User: A loop tryptophan lies at the heart of this site on the NfeD-like C-terminal domain-containing protein from Mycobacteriales. The binder is an antibody Fv, numbered sequentially along each chain.

Target: MSDASVIGCVGTLIVATRGADGPGEVILSVRGTREAFLARSDEPLPKGTNVLVVGVRGARTVIVEPWTQMVATELFS

Starting design: VH: QVQLVQSGAEVKKPGASVKVSCKAFGYTFTKYFIHWVRQAPGQGLEWVGWIWPNVGYTNYAQKFQGRVTMTRDTSISTAYMELSRLRSDDTAVYYCARNYPRGPAMDIWGQGTMVTVSS VL: DIQMTQSPSSVSASVGDRVTIACRASESIGTWLNWYQQRPGKAPQLLIYAASNLQSGVPSRFSGSGSGTDFTLTINSLQPEDFATYYCQQTLFFPTTFGGGTKLEIK

A model of the two together, with the target as the first chain:
């Protein structure tokens, strides 16, 4: 991976991640252009989830974590 | 009970480095981002960067790129920020703060560490 | 980077007054805006998240509103403990950025 510049980008999943079962897809803004990346996460994340890129894996795969406006009480009612 | 406890105040000369620690209590350290935010005397808040303690990935504000290193030791639930080549305008209180779970709000802050850089 | 502009930079008010503090973003940030309260000599404390949601333990006299670029923090019936500095913060884009602060002082 030659471009760690996407770490710290916030994006939105356009295809859900499946945890261990496989990646989803995220749209990121890279140098002023919108580009799709494969996205992996520890847990499945649905389409439309806002995510933060915390790492890179291979040429066009990013590691993501949820980046939501919800607080713990909303997540764990 | 949930808290972040930072190391004590530091006095440094220009050109030196400082390493501030931030120990987490009462929650699972690896499931929350740790941010570092500084505040010069009488001034506002300035974001320095974050670390994701689970893996150790970091993201720094451009102004600090090349001078700051954020690390953690998950065995003692502690994050560190090291700032090198100190200048007088690095004099500030340095805070660590955690996010909400998977969210951007900083709900718990450390007490702050005063770093004074003087000749 | 997103610039966050707070106004006024300071305000004098009396206990019991209603105060409104404004925060403007240089680009639309939706509702990705937090408010923090910082008492003298203390760390900031989260007051409002996602523009309008009160953090647990925050008195109901505090409220937040706005979306896009224009945001407001309102404090109804000021109490002595509310004299502090208030910061807004956008979190949609990194680097996350804070407003310059609004200092609320006793008249």
């Amino acid at each position: 991976m030659s471009d760690a510049s996407v770490i710290g980008c916030v994006g939105t999943l356009i295809v859900a991640t499946r945890g261990a079962d496989g990646p989803g897809e995220v749209i990121l803004s890279v140098r002023g252009t919108r580009e799709a990346f494969l996205a992996r996460s520890d847990e499945p994340l649905p389409k439309g989830t806002n995510v933060l890129v915390v790492g890179v894996r291979g040429a066009r795969t990013v590691i993501v974590e949820p980046w939501t406006q919800m607080v713990a009480t909303e997540l764990f009612s | 009970q949930v808290q972040l406890v930072q190391s004590g105040a530091e006095v440094k000369k220009p050109g030196a480095s400082v390493k501030v620690s931030c120990k987490a209590f009462g929650y699972t350290f690896t499931k929350y981002f740790i941010h570092w935010v500084r505040q010069a005397p009488g001034q506002g808040l300035e974001w320095v960067g974050w670390i994701w303690p689970n893996v150790g990935y970091t993201n720094y504000a451009q102004k600090f790129q090349g001078r700051v290193t954020m690390t953690r030791d998950t065995s003692i639930s502690t994050a560190y920020m090291e700032l090198s080549r100190l200048r007088s305008d690095d004099t500030a209180v340095y805070y660590c703060a955690r996010n909400y779970p998977r969210g951007p709000a900083m709900d718990i802050w450390g007490q702050g560490t005063m770093v004074t850089v003087s000749s | 980077d997103i610039q966050m502009t707070q106004s006024p930079s300071s305000v004098s008010a009396s206990v019991g007054d209603r105060v409104t503090i404004a925060c403007r973003a240089s680009e639309s940030i939706g509702t990705w805006l937090n408010w923090y309260q910082q008492r003298p000599g203390k760390a900031p404390q989260l007051l409002i998240y996602a523009a309008s949601n009160l953090q647990s333990g925050v008195p109901s006299r505090f409220s937040g509103s706005g979306s896009g670029t224009d945001f407001t923090l309102t404090i109804n019936s000021l109490q002595p403990e509310d004299f502090a500095t208030y910061y807004c913060q956008q979190t949609l884009f990194f680097p996350t950025t804070f407003g310059g602060g609004t200092k609320l002082e006793i008249k």

How do they meet?

Model: All structures and outcomes here come from computation rather than experiment. That tryptophan, target W67, touches heavy F33, N99 and P104 and light W32 and F94. Nearby, the target's strands present nonpolar V10, L52 and V54. Antibody residues are marked heavy or light; the rest are the target's.

User: What happens with heavy F33→W as the first step?

Model: This CDR-H1 phenylalanine rests against L52, V54, E65 and W67. The change is a predicted loss, so the start remains the current lead. No reliable pose emerges; the larger ring may crowd the site.

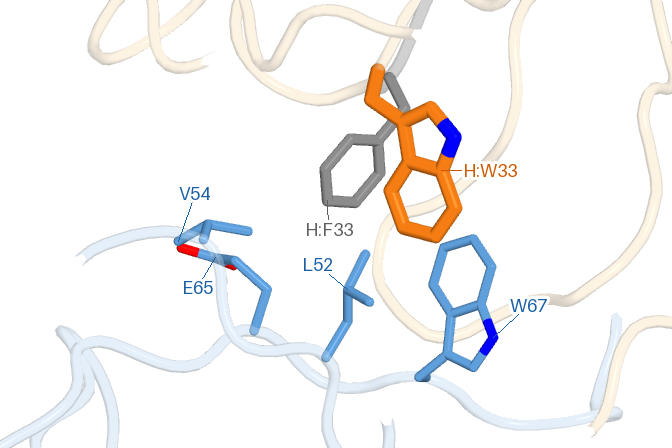
Heavy F33→W overlaid on the earlier pose, with the old side chain gray, the new one orange and target L52, V54, E65 and W67 blue. These views use one predicted model apiece and draw its polar contacts as dashes; the discussion ignores those that don't recur across predictions.

User: And light F94→M?

Model: The CDR-L3 ring covers V10, L52 and W67. The prediction is about level, and the change is not kept. Methionine touches G8 instead, which suggests that another nonpolar side chain can serve here.

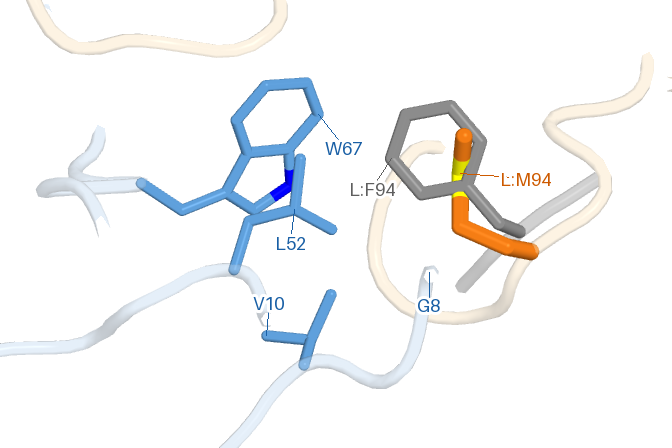
Light F94→M with target G8, V10, L52 and W67.

User: What about heavy W50→L + heavy R102→P?

Model: The tryptophan lies across I7, L52 and V54. The arginine forms a salt bridge with E43, touches P66 and hydrogen-bonds to T68 through its backbone. The pair brings a predicted loss and is dropped. Its pose is uncertain. Leucine offers less surface and proline lacks a backbone NH, so either could contribute.

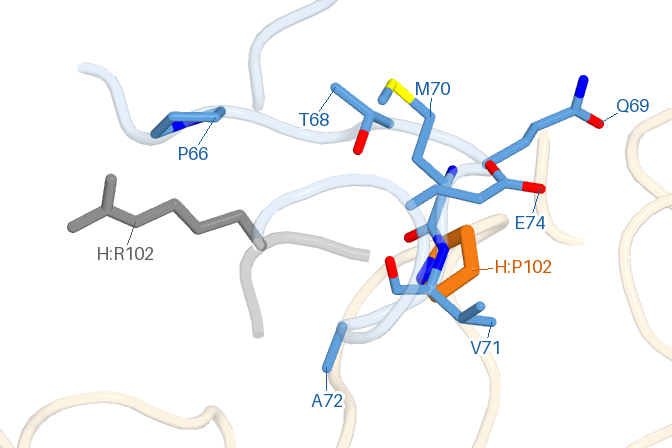
Heavy R102→P overlaid on the earlier pose, near target P66, T68 and M70.

User: What does heavy G103→R do?

Model: This CDR-H3 glycine only grazes W67 and T68. A large predicted gain makes the variant the current lead. Arginine pairs backbone to backbone with T68, hydrogen-bonds to the backbones of M70 and V71, and leans on helical L75. Heavy R102 moves its backbone bonding from T68 to M70, while light Y49 eases off V71. The long side chain probably helps by reaching backbone oxygens and nonpolar surface that glycine cannot.

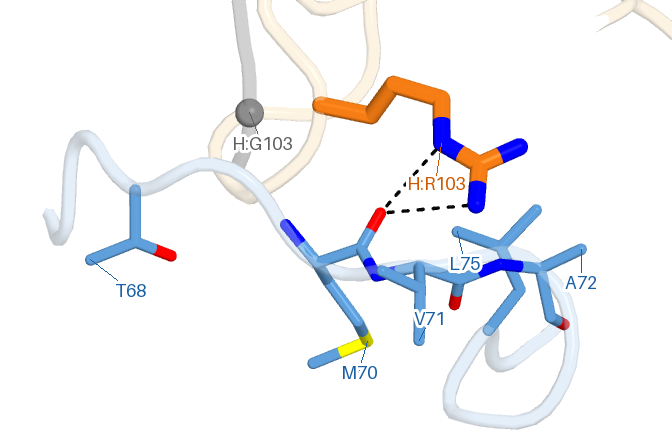
Heavy G103→R with target T68, M70, V71 and L75.

User: How does heavy F33→V fare?

Model: In the current lead, the ring meets L52, V54 and W67. Valine gives a large predicted loss and is set aside. There is no dependable pose, but a short side chain that branches next to the backbone may fill this space poorly.

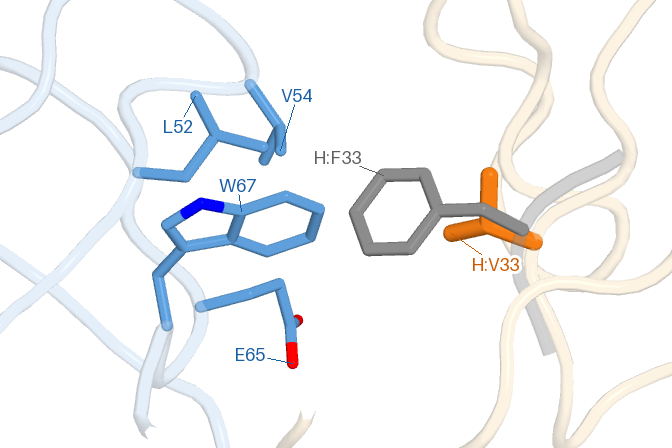
Heavy F33→V overlaid on the earlier pose, with target L52, V54, E65 and W67.

User: And heavy W50→L alone?

Model: This CDR-H2 tryptophan still spans I7, L52 and V54. Replacing it causes a large predicted loss, so it stays. The variant cannot be placed with confidence; leucine is probably too small to cover that hydrophobic patch.

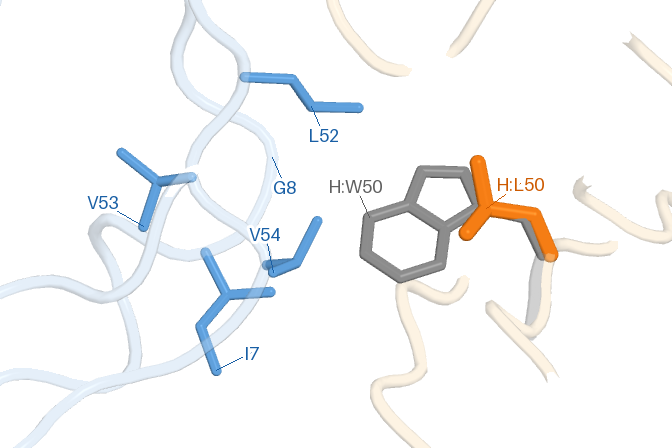
Heavy W50→L overlaid on the earlier pose, near target I7, L52 and V54.

User: What comes of heavy N99→R + light L92→I?

Model: The asparagine sits against W67, and the leucine brushes V10 and W67. This step is a large predicted loss, and neither change is kept. No clear pose results. A long, charged arginine may fit badly beside W67, though the step does not separate the two changes.

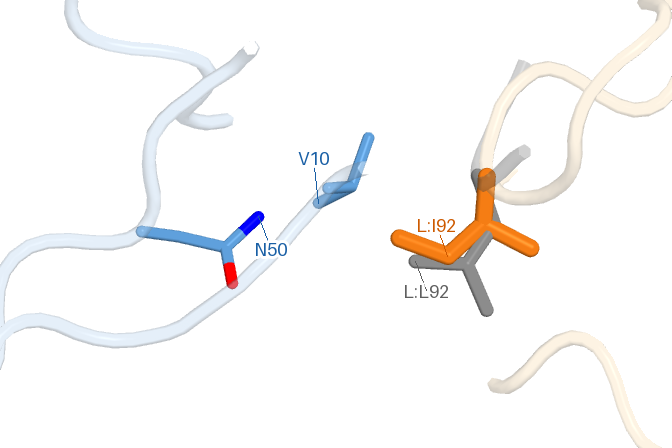
Light L92→I overlaid on the earlier pose, with target V10 and N50.

User: How about heavy P104→V + light Y49→I?

Model: The proline contacts W67 and Q69, while the framework tyrosine skims M70 and V71. The predicted loss is large, and the current lead stands. The pose is unresolved. Losing proline could loosen CDR-H3, but removing the tyrosine ring may also matter.

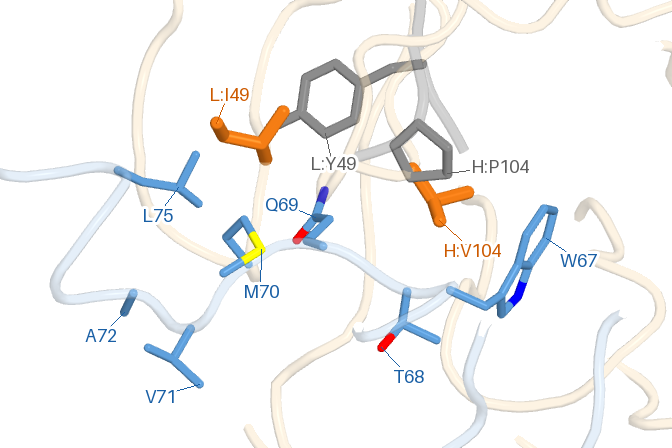
Heavy P104→V + light Y49→I near target W67, Q69, M70 and V71.

User: And heavy V55→N + light L92→I?

Model: The valine has no lasting contact with the target, and the leucine only brushes V10 and W67. Together the changes yield a large predicted gain, and both enter the current lead. Asparagine hydrogen-bonds to the backbone of V54, while isoleucine stays as peripheral as leucine. Elsewhere, heavy N59 meets G8, heavy P104 meets T68 and light F93 meets V10.

An amide suits exposed strand backbone, so the new bond may help, but neither change is tested alone. Since the isoleucine is tolerated here, heavy N99→R becomes the likelier cause of that earlier pair's loss.

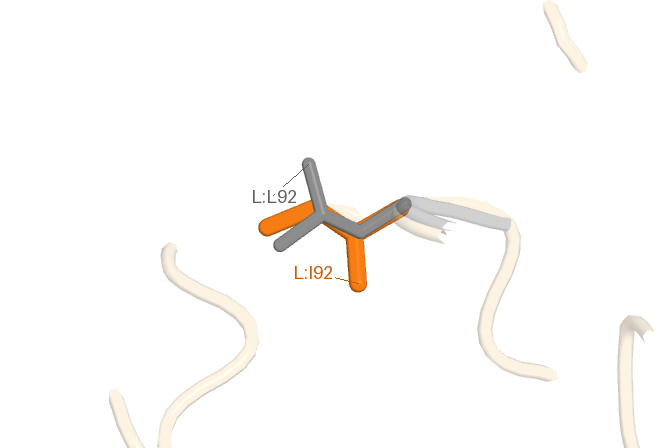
Light L92→I, with no target residue near enough to be drawn.

User: What happens with heavy F33→L + light F93→Q?

Model: Heavy F33 contacts L52, V54 and W67, and light F93 lies against V10. The result is a predicted gain, and both changes carry forward. Leucine keeps only W67, and glutamine hardly reaches V10. Heavy P101 now meets W67, and the backbones of heavy P101 and R102 bond to T68, although heavy Y57 and P104 give up some packing.

Leucine, longer than valine and smaller than the aromatic rings, may maintain contact with W67 while letting CDR-H3 settle. The glutamine could also be responsible.

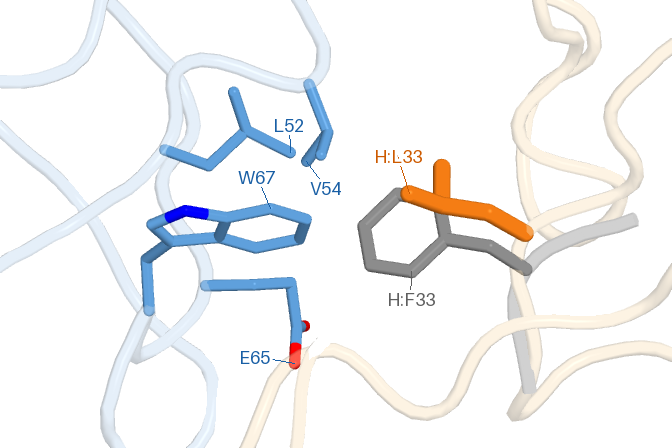
Heavy F33→L with target L52, V54, E65 and W67.

User: What about heavy R102→K?

Model: The arginine now rests on P66 and M70, with backbone bonds to T68 and M70. The predicted result is a tie, so arginine stays. Lysine preserves those contacts and adds a salt bridge with E43, which suggests that this charge pairing adds little.

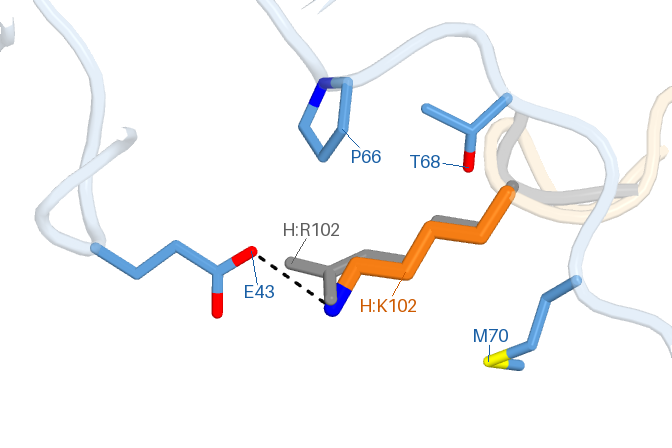
Heavy R102→K with target E43, P66, T68 and M70.

User: And heavy P104→I?

Model: In the current lead, this proline sits against W67. The change produces a large predicted loss and is discarded. Isoleucine touches both W67 and T68, but heavy P101 loses W67, heavy N59 loses its packing against I7, and heavy Y57 loses its bond to the V56 backbone. Proline's rigid ring probably holds a loop shape on which the wider interface depends, which would also fit the loss in the pair containing heavy P104→V.

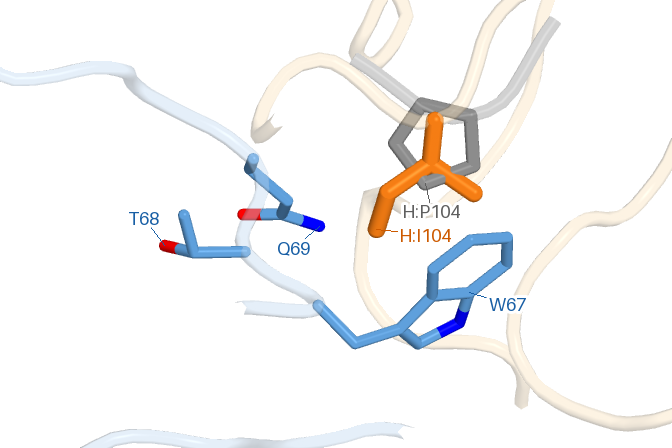
Heavy P104→I with target W67, T68 and Q69.

User: How does heavy N55→M fare?

Model: The asparagine bonds to the V54 backbone. Neither a gain nor a loss is predicted, and asparagine remains. Methionine reaches I63 instead, and heavy Y57 regains V54. Packing may compensate for the missing hydrogen bond, so that bond seems replaceable.

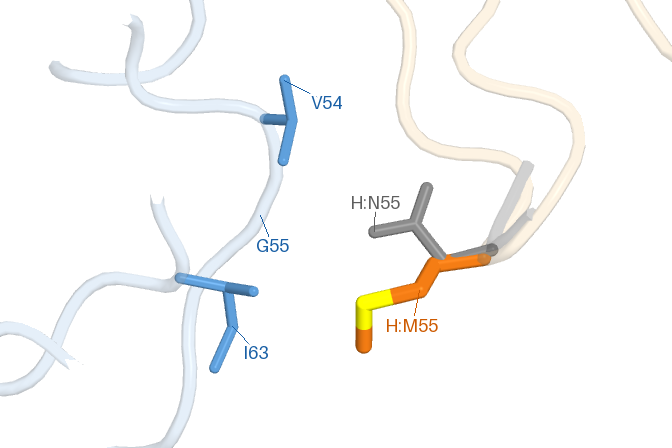
Heavy N55→M with target V54, G55 and I63.

User: What does light Q93→S do?

Model: The glutamine makes only glancing contact with V10. The prediction hardly moves, leaving the current lead in place. Serine is just as marginal, and heavy R103 loses its bond to V71 without evident cost. This edge position seems to ask little of its side chain.

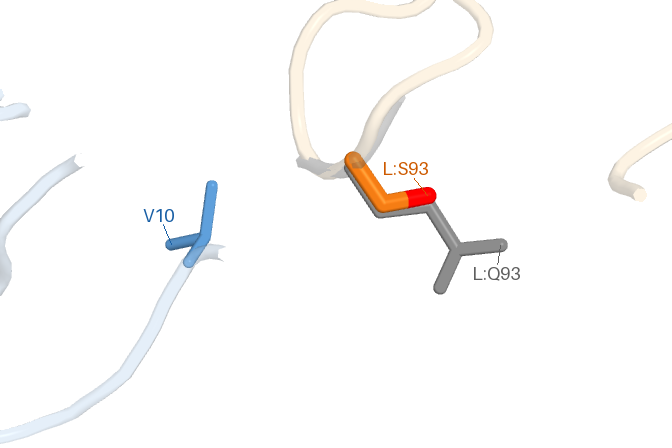
Light Q93→S with target V10.

User: And heavy W52→Y + heavy N99→M?

Model: The tryptophan lies on V54 and E65, while the asparagine now only grazes W67. The pair is predicted to be about even and is not adopted. Tyrosine keeps both contacts and hydrogen-bonds to E65, and methionine settles against W67. Light F94 picks up G8, but heavy W50 loses L52, so the effects may offset each other.

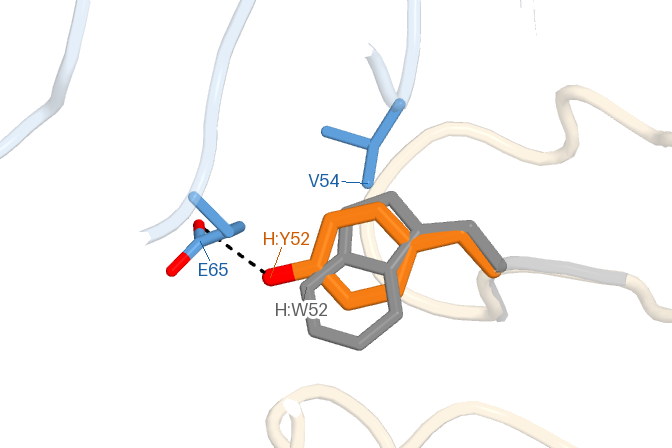
Heavy W52→Y with target V54 and E65.

User: Which design comes out best overall?

Model: The one carrying heavy F33→L + heavy V55→N + heavy G103→R + light L92→I + light F93→Q. It shows a large predicted gain over the start, with a confidently modelled interface.

Its sequence: VH: QVQLVQSGAEVKKPGASVKVSCKAFGYTFTKYLIHWVRQAPGQGLEWVGWIWPNNGYTNYAQKFQGRVTMTRDTSISTAYMELSRLRSDDTAVYYCARNYPRRPAMDIWGQGTMVTVSS VL: DIQMTQSPSSVSASVGDRVTIACRASESIGTWLNWYQQRPGKAPQLLIYAASNLQSGVPSRFSGSGSGTDFTLTINSLQPEDFATYYCQQTIQFPTTFGGGTKLEIK

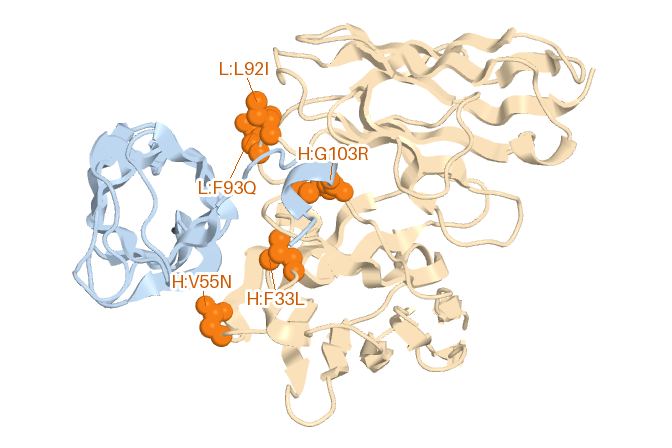
The whole final complex, with the target pale blue, the binder pale orange and side chains that differ from the start as orange spheres.

User: So what does this target want from a binder?

Model: The predictions favor a CDR-H3 that follows the target loop from W67 to V71. That means backbone hydrogen bonds from heavy 101 and 102, arginine or lysine at heavy 102, and proline at heavy 104 against W67. Arginine at heavy 103, reaching the target's backbone and L75, is the one gain traced to a single change. Light T31, W32 and A50 meet the same loop at Q69.

They also favor a broad tryptophan at heavy 50 over I7, L52 and V54, and leucine or phenylalanine at heavy 33 beside W67. There is more freedom at heavy 55, where asparagine or methionine serves, and at light 93 and 94.

The changes to avoid are tryptophan or valine at heavy 33, leucine at heavy 50, a branched replacement for heavy P104 and, less certainly, arginine at heavy 99. An extra salt bridge or hydrogen bond does not by itself ensure stronger predicted binding.